# A nanobody against a mixed nonpolar and acidic surface of Rpn11

This site asks a binder to cover nonpolar side chains while accommodating nearby glutamates and exposed backbone groups. Burying the former is generally favourable, whereas taking water away from the latter is costly unless they find new partners. The target is the proteasome-associated protease Rpn11 from Geoglobus acetivorans, and the binder is a nanobody of 124 residues. Each reported effect rests on a computed assessment of a predicted structure; nothing is measured.

Target sequence: MQLSEDMVVKFKISKKVWDFLRSVVQSDFERCGLLFGRGDVVLQAIEIENIRKSPVEFELSPLESLKAFEEAEEKNLEVVGVWHTHLQNATPSAKDIQGMKNFPGLWIISSRKEIRGYVLEREVLEVELEII

Starting nanobody: QVKLEESGGGLVQAGGSLRLSCAASERLTMNYAMAWFRQAPGAEREFVAVINLFLGITYYADSVKGRFTISRDNAKVTVYLQMNNLKREDTAVYFCAVGRYRSKGYRPEDVDYWGQGTQVTVSS

A model of the two together, with the target as the first chain:
């Protein structure tokens, strides 16, 4: 699969996942996790421990992530992206952009005011999130 | 189409070491893994090692466990296979492969893209 040639500007996101992401509230540290689904459809979100324990960056627990991958595989789902929280707005930080370079896919940022999704091509592009 | 370019194969004495490299022509989404398979003359292509591109978690065939190490460069879509303590039975064409990650065994049918292969020959 070729990201730059086949990148979808729009992703579909289940109501269950949307409601979960709206319910997530950052406190002392960024909360984060994985997004599972098929192609451009997001069907499950799972919270993973942020081992950075930082208000401005995150790193997913490798062990919890592996377990999440195994559980998703049992349901014939694959990883489609990551999500994390910001306190105020859903604009990606420089660290988020570096992460997108290293791990291409859908990046959703949930904040008090908004939920926004991004992909990285030659530059960061905001995607449309269609609730289904 | 993802194209895979292997390098690093060659002739080596038993007990020696080689390092294979494989570069993908473009970035891969986090749902992918990169792997090595090998095929000896007259045999079926067999799994050697796989690395999940997102988690960096690795799995190995029993026949190479402890001797081979698969790794990747996060800044490049490149995977490596460090082969130590090589044996005559390691002689084969080694193929780089890209496919979706599987946590339970990695098989040729999991592969979406194959490289052309690089010959490894272990002499005694």
């Amino acid at each position: 699969m070729q990201l730059s040639e086949d990148m979808v500007v729009k992703f579909k996101i289940s109501k269950k996942v949307w409601d979960f992401l709206r319910s997530v509230v950052q406190s002392d540290f960024e909360r984060c996790g994985l997004l599972f689904g098929r192609g451009d459809v997001v069907l499950q979100a799972i919270e993973i421990e942020n081992i950075r324990k930082s208000p401005v960056e995150f790193e997913l627990s490798p062990l919890e992530s592996l377990k999440a991958f195994e559980e998703a595989e049992e349901k014939n789902l694959e990883v489609v992206g990551v999500w994390h929280t910001h306190l105020q707005n859903a604009t990606p930080s420089a660290k988020d952009i570096q992460g997108m370079k290293n791990f291409p896919g859908l990046w959703i940022i949930s904040s008090r005011k908004e939920i926004r999704g991004y992909v990285l091509e030659r530059e960061v592009l905001e995607v449309e999130l269609e609730i289904i | 189409q993802v194209k895979l370019e292997e390098s690093g194969g060659g002739l080596v004495q038993a007990g020696g070491s080689l390092r294979l490299s494989c570069a993908a022509s473009e970035r891969l989404t986090m749902n992918y893994a990169m792997a090595w398979f090998r095929q000896a003359p007259g045999a079926e292509r067999e799994f050697v090692a796989v690395i999940n591109l997102f988690l960096g978690i690795t799995y190995y065939a029993d026949s190479v466990k402890g001797r081979f190490t698969i790794s990747r460069d996060n800044a490049k879509v490149t995977v490596y296979l460090q082969m130590n303590n090589l044996k005559r039975e390691d002689t084969a064409v080694y193929f780089c492969a890209v496919g979706r990650y599987r946590s339970k065994g990695y098989r040729p049918e999991d592969v979406d893209y194959w490289g052309q292969g690089t010959q490894v020959t272990v002499s005694s």

Numbering runs sequentially along each chain, without an antibody scheme. Every step makes its replacements in the template, meaning the best nanobody so far.

Initially, binder Met30 in CDR1, the first binding loop, and Phe54 in CDR2 share a nonpolar patch around target Val82 and Phe103. Binder Leu55, Ile57 and part of CDR3 lie along the target helix bearing Leu66, Phe69 and Glu73.

## CDR2 and the nonpolar patch

Step 1, p.Leu53Trp, is expected to help, and the result becomes the template. The leucine only grazes target Phe103, and the tryptophan makes similarly light contact with target Asn102 and Phe103. More changes elsewhere: binder Met30 gains packing against target Pro104 and Trp107, and binder framework residue Asn74 meets target Phe103. The larger ring may therefore act by adjusting how its neighbours sit.

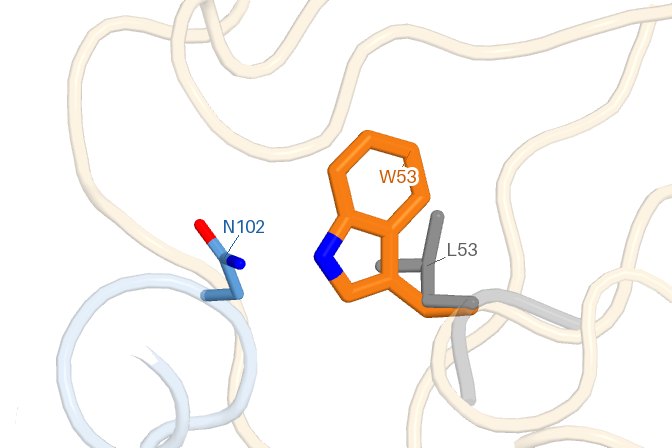
The p.Leu53Trp replacement beside target Asn102, with the old side chain in gray, the new one in orange and the target in blue. Here and below, any dashes link polar atoms that lie close in one sampled model; the text counts only contacts that most of the models share.

In step 2, p.Phe54Ile gives a far poorer predicted binder and is not kept. The phenylalanine reaches target Leu34, Leu60, Phe69, Val82 and Phe103, whereas isoleucine retains only Phe103. Both side chains are hydrophobic, so the likely problem is shape: a shorter, branched group cannot span the space that the flat ring fills.

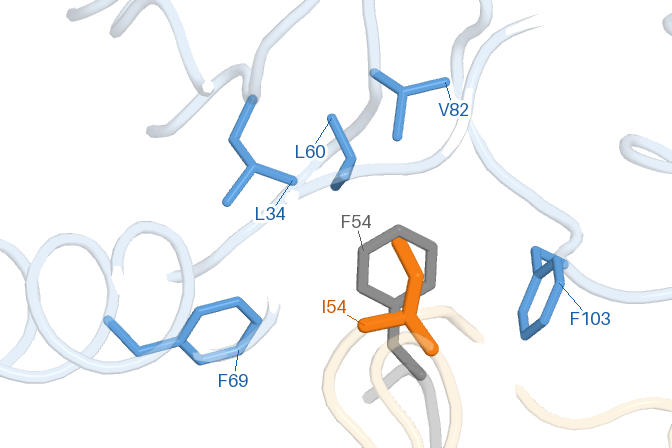
The p.Phe54Ile replacement among target Leu34, Leu60, Phe69, Val82 and Phe103.

## The CDR1 and CDR3 contacts

Step 3 pairs p.Leu28Met with p.Arg102Asn and is predicted to diminish binding, so the template stands. Before and after, binder position 28 just brushes target Pro104, and binder position 102 does the same to target Glu73. However, the backbone hydrogen bond between binder Met30 and target Pro104 disappears. That loss could explain the result, though it cannot be assigned to either replacement.

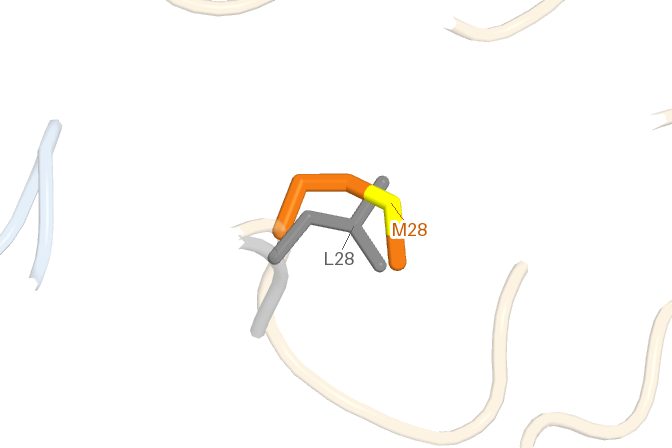
The p.Leu28Met replacement, with no target residue near enough to be drawn.

Step 4, combining p.Arg100Leu and p.Tyr101His, is predicted to be severely damaging, and neither is retained. Binder Arg100 forms a salt bridge with target Glu78, which leucine hardly reaches, and binder Asn31 also loses its packing against that glutamate. Histidine still rests on target Phe69, as tyrosine does. Depriving the carboxylate of its positive partner is a plausible cause, although the smaller ring may contribute.

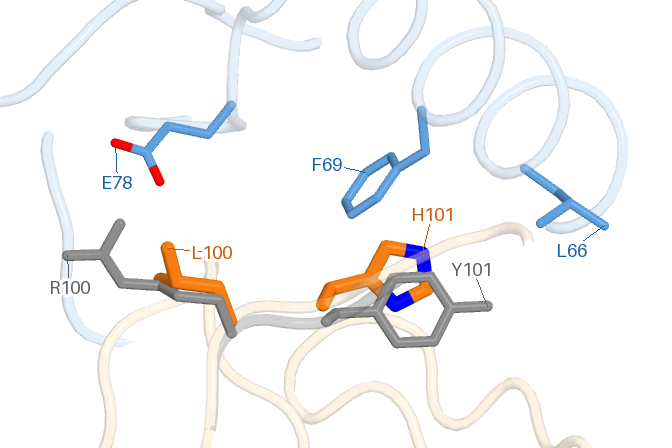
The p.Arg100Leu and p.Tyr101His replacements with target Leu66, Phe69 and Glu78.

With p.Gly99Ala and p.Tyr101Trp, step 5 yields a better predicted binder, and both enter the template. Binder position 99 has no persistent target contact in either form, and tryptophan takes over the tyrosine's place against target Phe69. The contacts thus leave the gain unexplained. A broader aromatic face or a less flexible loop could be responsible.

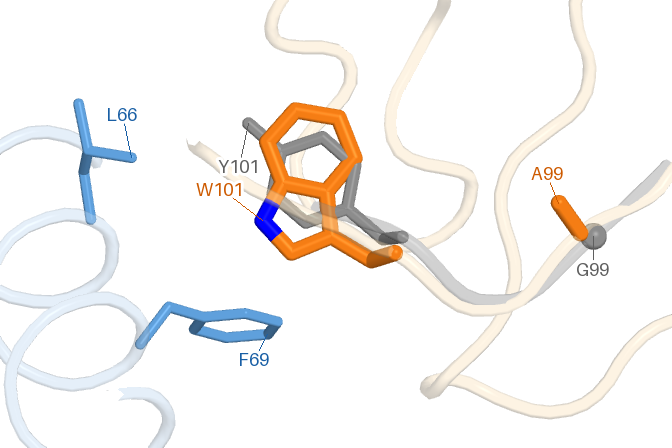
The p.Gly99Ala and p.Tyr101Trp replacements with target Leu66 and Phe69.

Step 6 introduces p.Glu26His and p.Met30Thr, which together are expected to hurt greatly and are dropped. In the template, binder Glu26 only skims target Gln2, while binder Met30 lies against target Val79, Gly81, Val82, Phe103, Pro104 and Trp107. The variant cannot be placed reliably on the target, so its contacts are unknown. Shortening methionine to a polar, branched side chain seems the likelier cause, but is not tested alone.

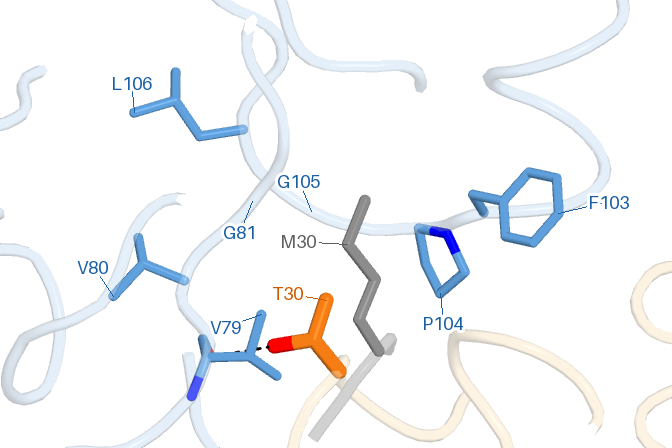
The p.Met30Thr replacement with target Val79, Val80, Gly81, Phe103, Pro104, Gly105 and Leu106.

## Around binder position 52

Step 7, p.Asn52Ser alone, is predicted to diminish binding, leaving the template unchanged. Asparagine makes marginal contact with target Phe69, and the shorter serine has no consistent target partner. So small a loss explains little, and altered support for the CDR2 loop is another possibility.

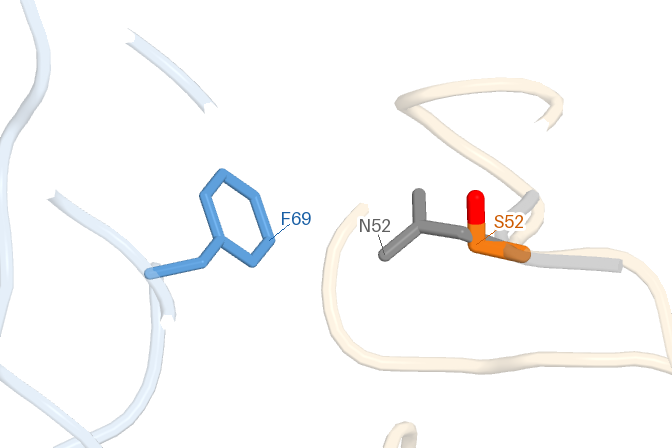
The p.Asn52Ser replacement near target Phe69.

In step 8, p.Leu28Met and p.Asn52His produce a much poorer predicted binder, which is set aside. Histidine sits more fully against target Phe69, binder Trp101 gains target Leu66, and binder Asn31 adds a hydrogen bond to the backbone of target Val79. Meanwhile, binder position 28 loses its light touch on target Gln2, and binder Thr29 and Met30 stop packing against target Pro104, with Met30 also losing its backbone hydrogen bond there. The new contacts apparently fail to compensate for disturbing CDR1.

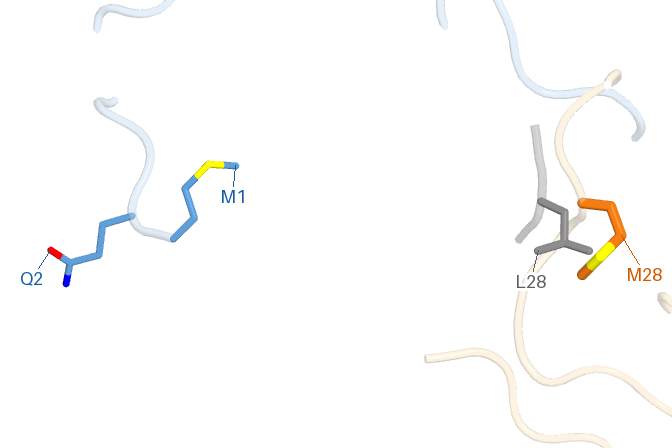
The p.Leu28Met replacement near target Met1 and Gln2.

Step 9 combines p.Ala33Ser with p.Asn52Ser and is predicted to be advantageous, so both are carried forward. Neither serine contacts the target steadily. Yet binder Asn74 gains a hydrogen bond to the backbone of target Asn102, and binder Trp101 extends its packing to target Glu70 and Glu73. Since p.Asn52Ser alone is expected to hurt the same template, binder Ser33 makes the difference in this pairing, perhaps by changing how the loops support each other. Its effect without Ser52 is unknown.

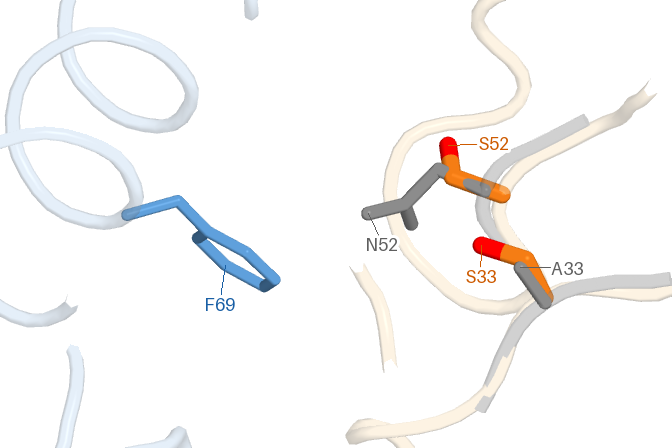
The p.Ala33Ser and p.Asn52Ser replacements with target Phe69.

## Polar contacts and their neighbours

Step 10, p.Ser103Gly, is predicted to diminish binding sharply, and the serine stays. It hydrogen-bonds to target Glu73 through both its hydroxyl and its backbone, whereas glycine scarcely meets that residue. Binder Arg27 and Asn74 also lose hydrogen bonds to the target backbone at Leu120 and Asn102, respectively, and binder Trp101 loses target Glu70. Removing the hydroxyl while freeing the backbone probably unsettles more than the local contact.

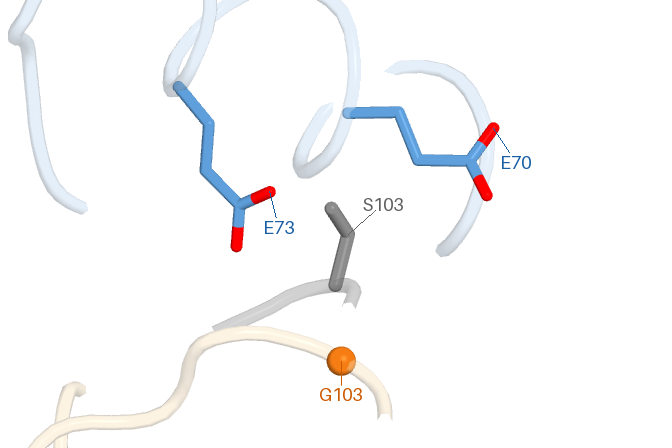
The p.Ser103Gly replacement beside target Glu70 and Glu73.

The replacements in step 11, p.Arg27Lys and p.Met30Glu, are predicted to be highly damaging and are not adopted. No trustworthy arrangement of the complex emerges. In the template, binder Arg27 lies against target Pro104 and Leu120 and hydrogen-bonds to the target backbone at Leu120 and Glu121. Lysine preserves the charge but not that bonding geometry, while glutamate would bring a charge into the methionine's nonpolar surroundings. Either could contribute.

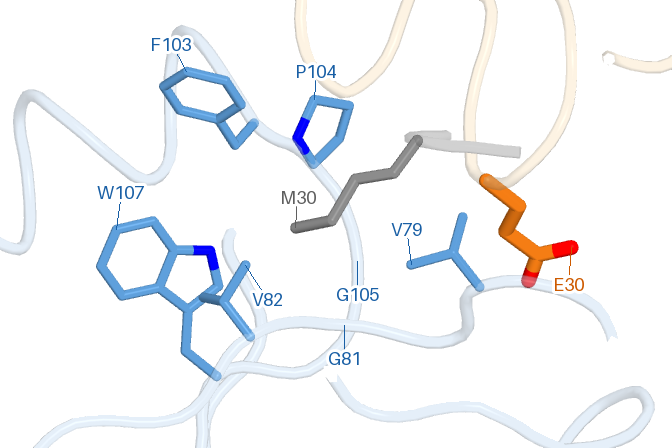
The p.Met30Glu replacement with target Val79, Gly81, Val82, Phe103, Pro104, Gly105 and Trp107.

Step 12 makes p.Leu28Tyr and p.Arg100Asn, giving a far poorer predicted binder that is also discarded. Its placement is too uncertain to describe new contacts. A short, neutral asparagine cannot reproduce the arginine's salt bridge to target Glu78, which echoes step 4. Still, a bulky tyrosine where leucine only brushes target Pro104 may carry its own cost.

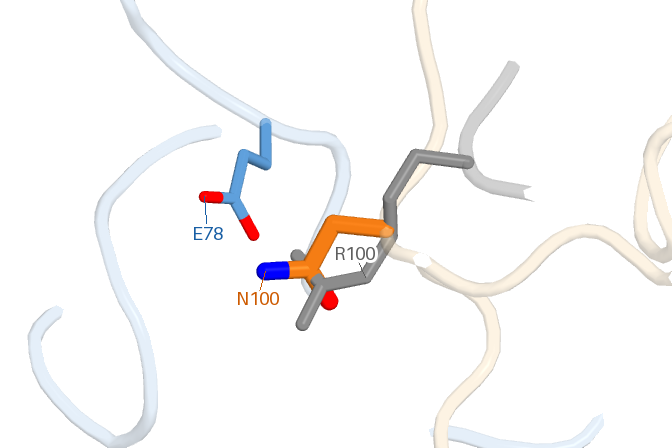
The p.Arg100Asn replacement near target Glu78.

In step 13, p.Leu28Ala and p.Asn31Asp are expected to hurt badly, and the template holds. Alanine keeps the faint contact with target Pro104. Binder Asn31, however, hydrogen-bonds to target Glu78, and aspartate puts a negative charge beside that carboxylate, making repulsion a reasonable explanation. Binder Arg27 also shifts its hydrogen bonding from the target backbone at Leu120 and Glu121 to Lys101, and binder Asn74 loses its bond to target Asn102.

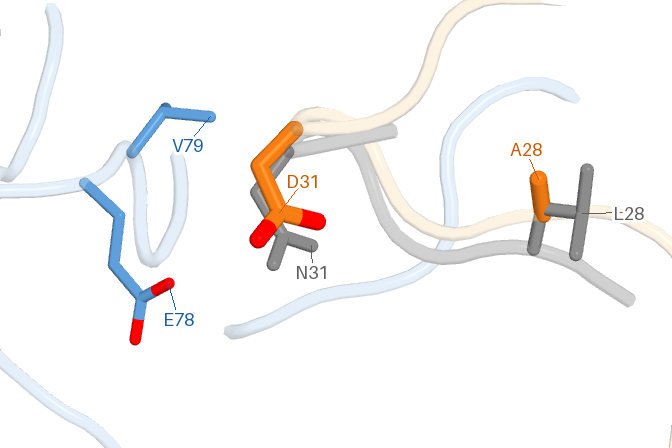
The p.Leu28Ala and p.Asn31Asp replacements with target Glu78 and Val79.

Step 14 joins p.Trp101Phe to p.Ser103Gly and is predicted to be very damaging, so neither is kept. Phenylalanine covers target Leu66 and Phe69, giving up the tryptophan's contacts with target Glu70 and Glu73. Glycine here retains the backbone hydrogen bond to target Glu73, but the hydroxyl bond is gone. Binder Arg27, Met30 and Asn74 lose hydrogen bonds too. Because the glycine replacement alone has a large predicted cost, this says little about phenylalanine.

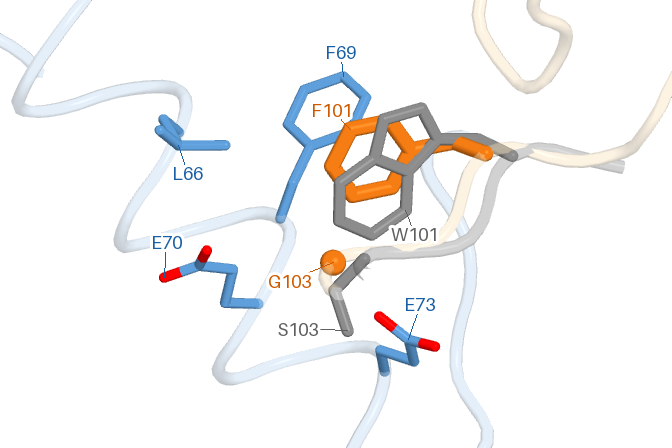
The p.Trp101Phe and p.Ser103Gly replacements along target Leu66, Phe69, Glu70 and Glu73.

## The target's N-terminus and the nonpolar patch

Step 15, p.Leu28Ile with p.Thr29Ser, is predicted to be tolerated, with no clear change, and the template remains. Isoleucine grazes target Pro104 as leucine does. Binder Thr29 rests against target Met1 and Pro104 and hydrogen-bonds to the Met1 backbone, while serine keeps only a light touch on Pro104. Binder Met30 loses packing against target Pro104 and Trp107 but retains its backbone hydrogen bond. The lost contacts appear dispensable in this combination.

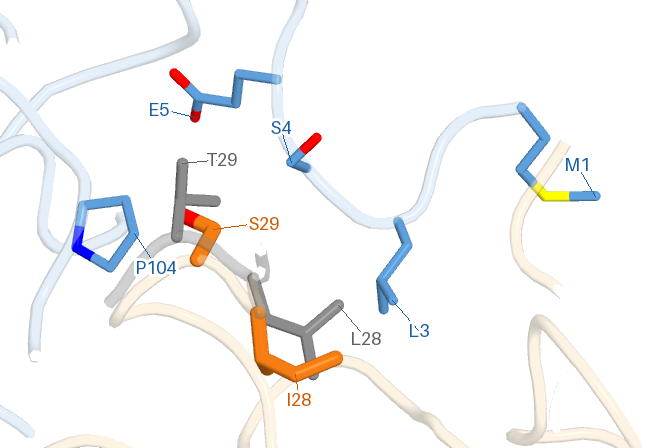
The p.Leu28Ile and p.Thr29Ser replacements with target Met1, Leu3, Ser4, Glu5 and Pro104.

In step 16, p.Trp53Arg and p.Phe54Glu are predicted to diminish binding greatly and are rejected. The variant has no dependable modelled position on the target. It gives up both the tryptophan beside target Asn102 and Phe103 and the phenylalanine spanning the nonpolar patch. Burying a carboxylate in that patch would probably be costly, though the arginine's share cannot be separated.

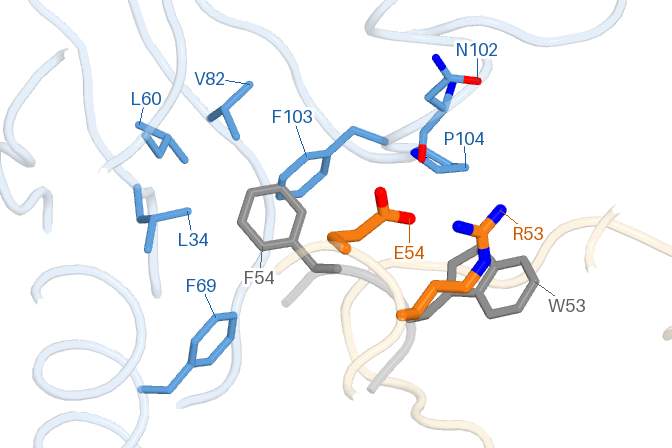
The p.Trp53Arg and p.Phe54Glu replacements with target Leu34, Leu60, Phe69, Val82, Asn102, Phe103 and Pro104.

Step 17, p.Met30Trp, is expected to hurt severely and is not carried forward. Tryptophan keeps the methionine's packing partners and adds target Val80, Gly105 and Leu106, but loses the backbone hydrogen bond to target Pro104. Binder Asn31 and Phe54 stop packing against target Glu78 and Val82, respectively, and binder Asn74 loses its bond to target Asn102. The rigid ring seems to gain contacts by displacing its neighbours.

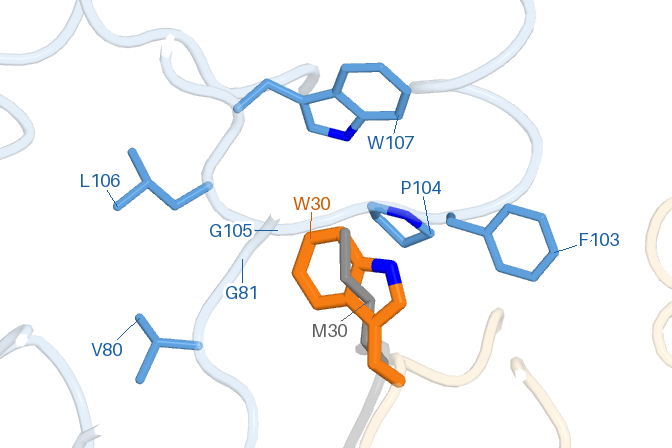
The p.Met30Trp replacement with target Val80, Gly81, Phe103, Pro104, Gly105, Leu106 and Trp107.

## The interface as a whole

The best design is the template from step 9, a far better predicted binder than the start, with a confidently modelled interface. It carries p.Ala33Ser, p.Asn52Ser, p.Leu53Trp, p.Gly99Ala and p.Tyr101Trp.

Final nanobody: QVKLEESGGGLVQAGGSLRLSCAASERLTMNYSMAWFRQAPGAEREFVAVISWFLGITYYADSVKGRFTISRDNAKVTVYLQMNNLKREDTAVYFCAVARWRSKGYRPEDVDYWGQGTQVTVSS

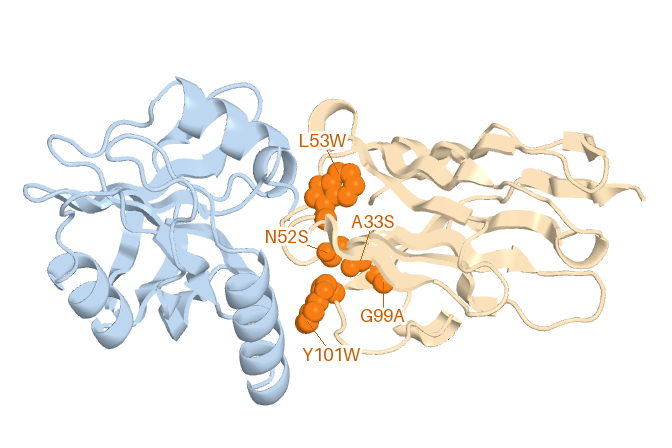
The whole final complex, with the target in pale blue, the binder in pale orange and side chains that differ from the start as orange spheres.

The predictions favour a nonpolar centre built from a flexible methionine at binder position 30 and a phenylalanine at 54, with binder Leu55 and Ile57 covering the adjacent helix. Around it, they favour partners for the target's polar groups: binder Arg100 and neutral Asn31 for target Glu78, binder Ser103 for target Glu73, and binder Arg27 and Asn74 for exposed backbone. Of these polar residues, only Ser103 is tested alone.

The predicted gains come from beside that centre, through binder Trp53, Trp101 paired with Ala99, and Ser33 paired with Ser52. The predictions disfavour isoleucine at binder position 54, tryptophan at 30 and glycine at 103. Paired replacements also argue against negative charge in the nonpolar patch or beside target Glu78. Added contacts alone are a poor guide, and the backbone hydrogen bond from binder position 30 to target Pro104 appears worth preserving, since every variant seen to lose it is a poorer predicted binder.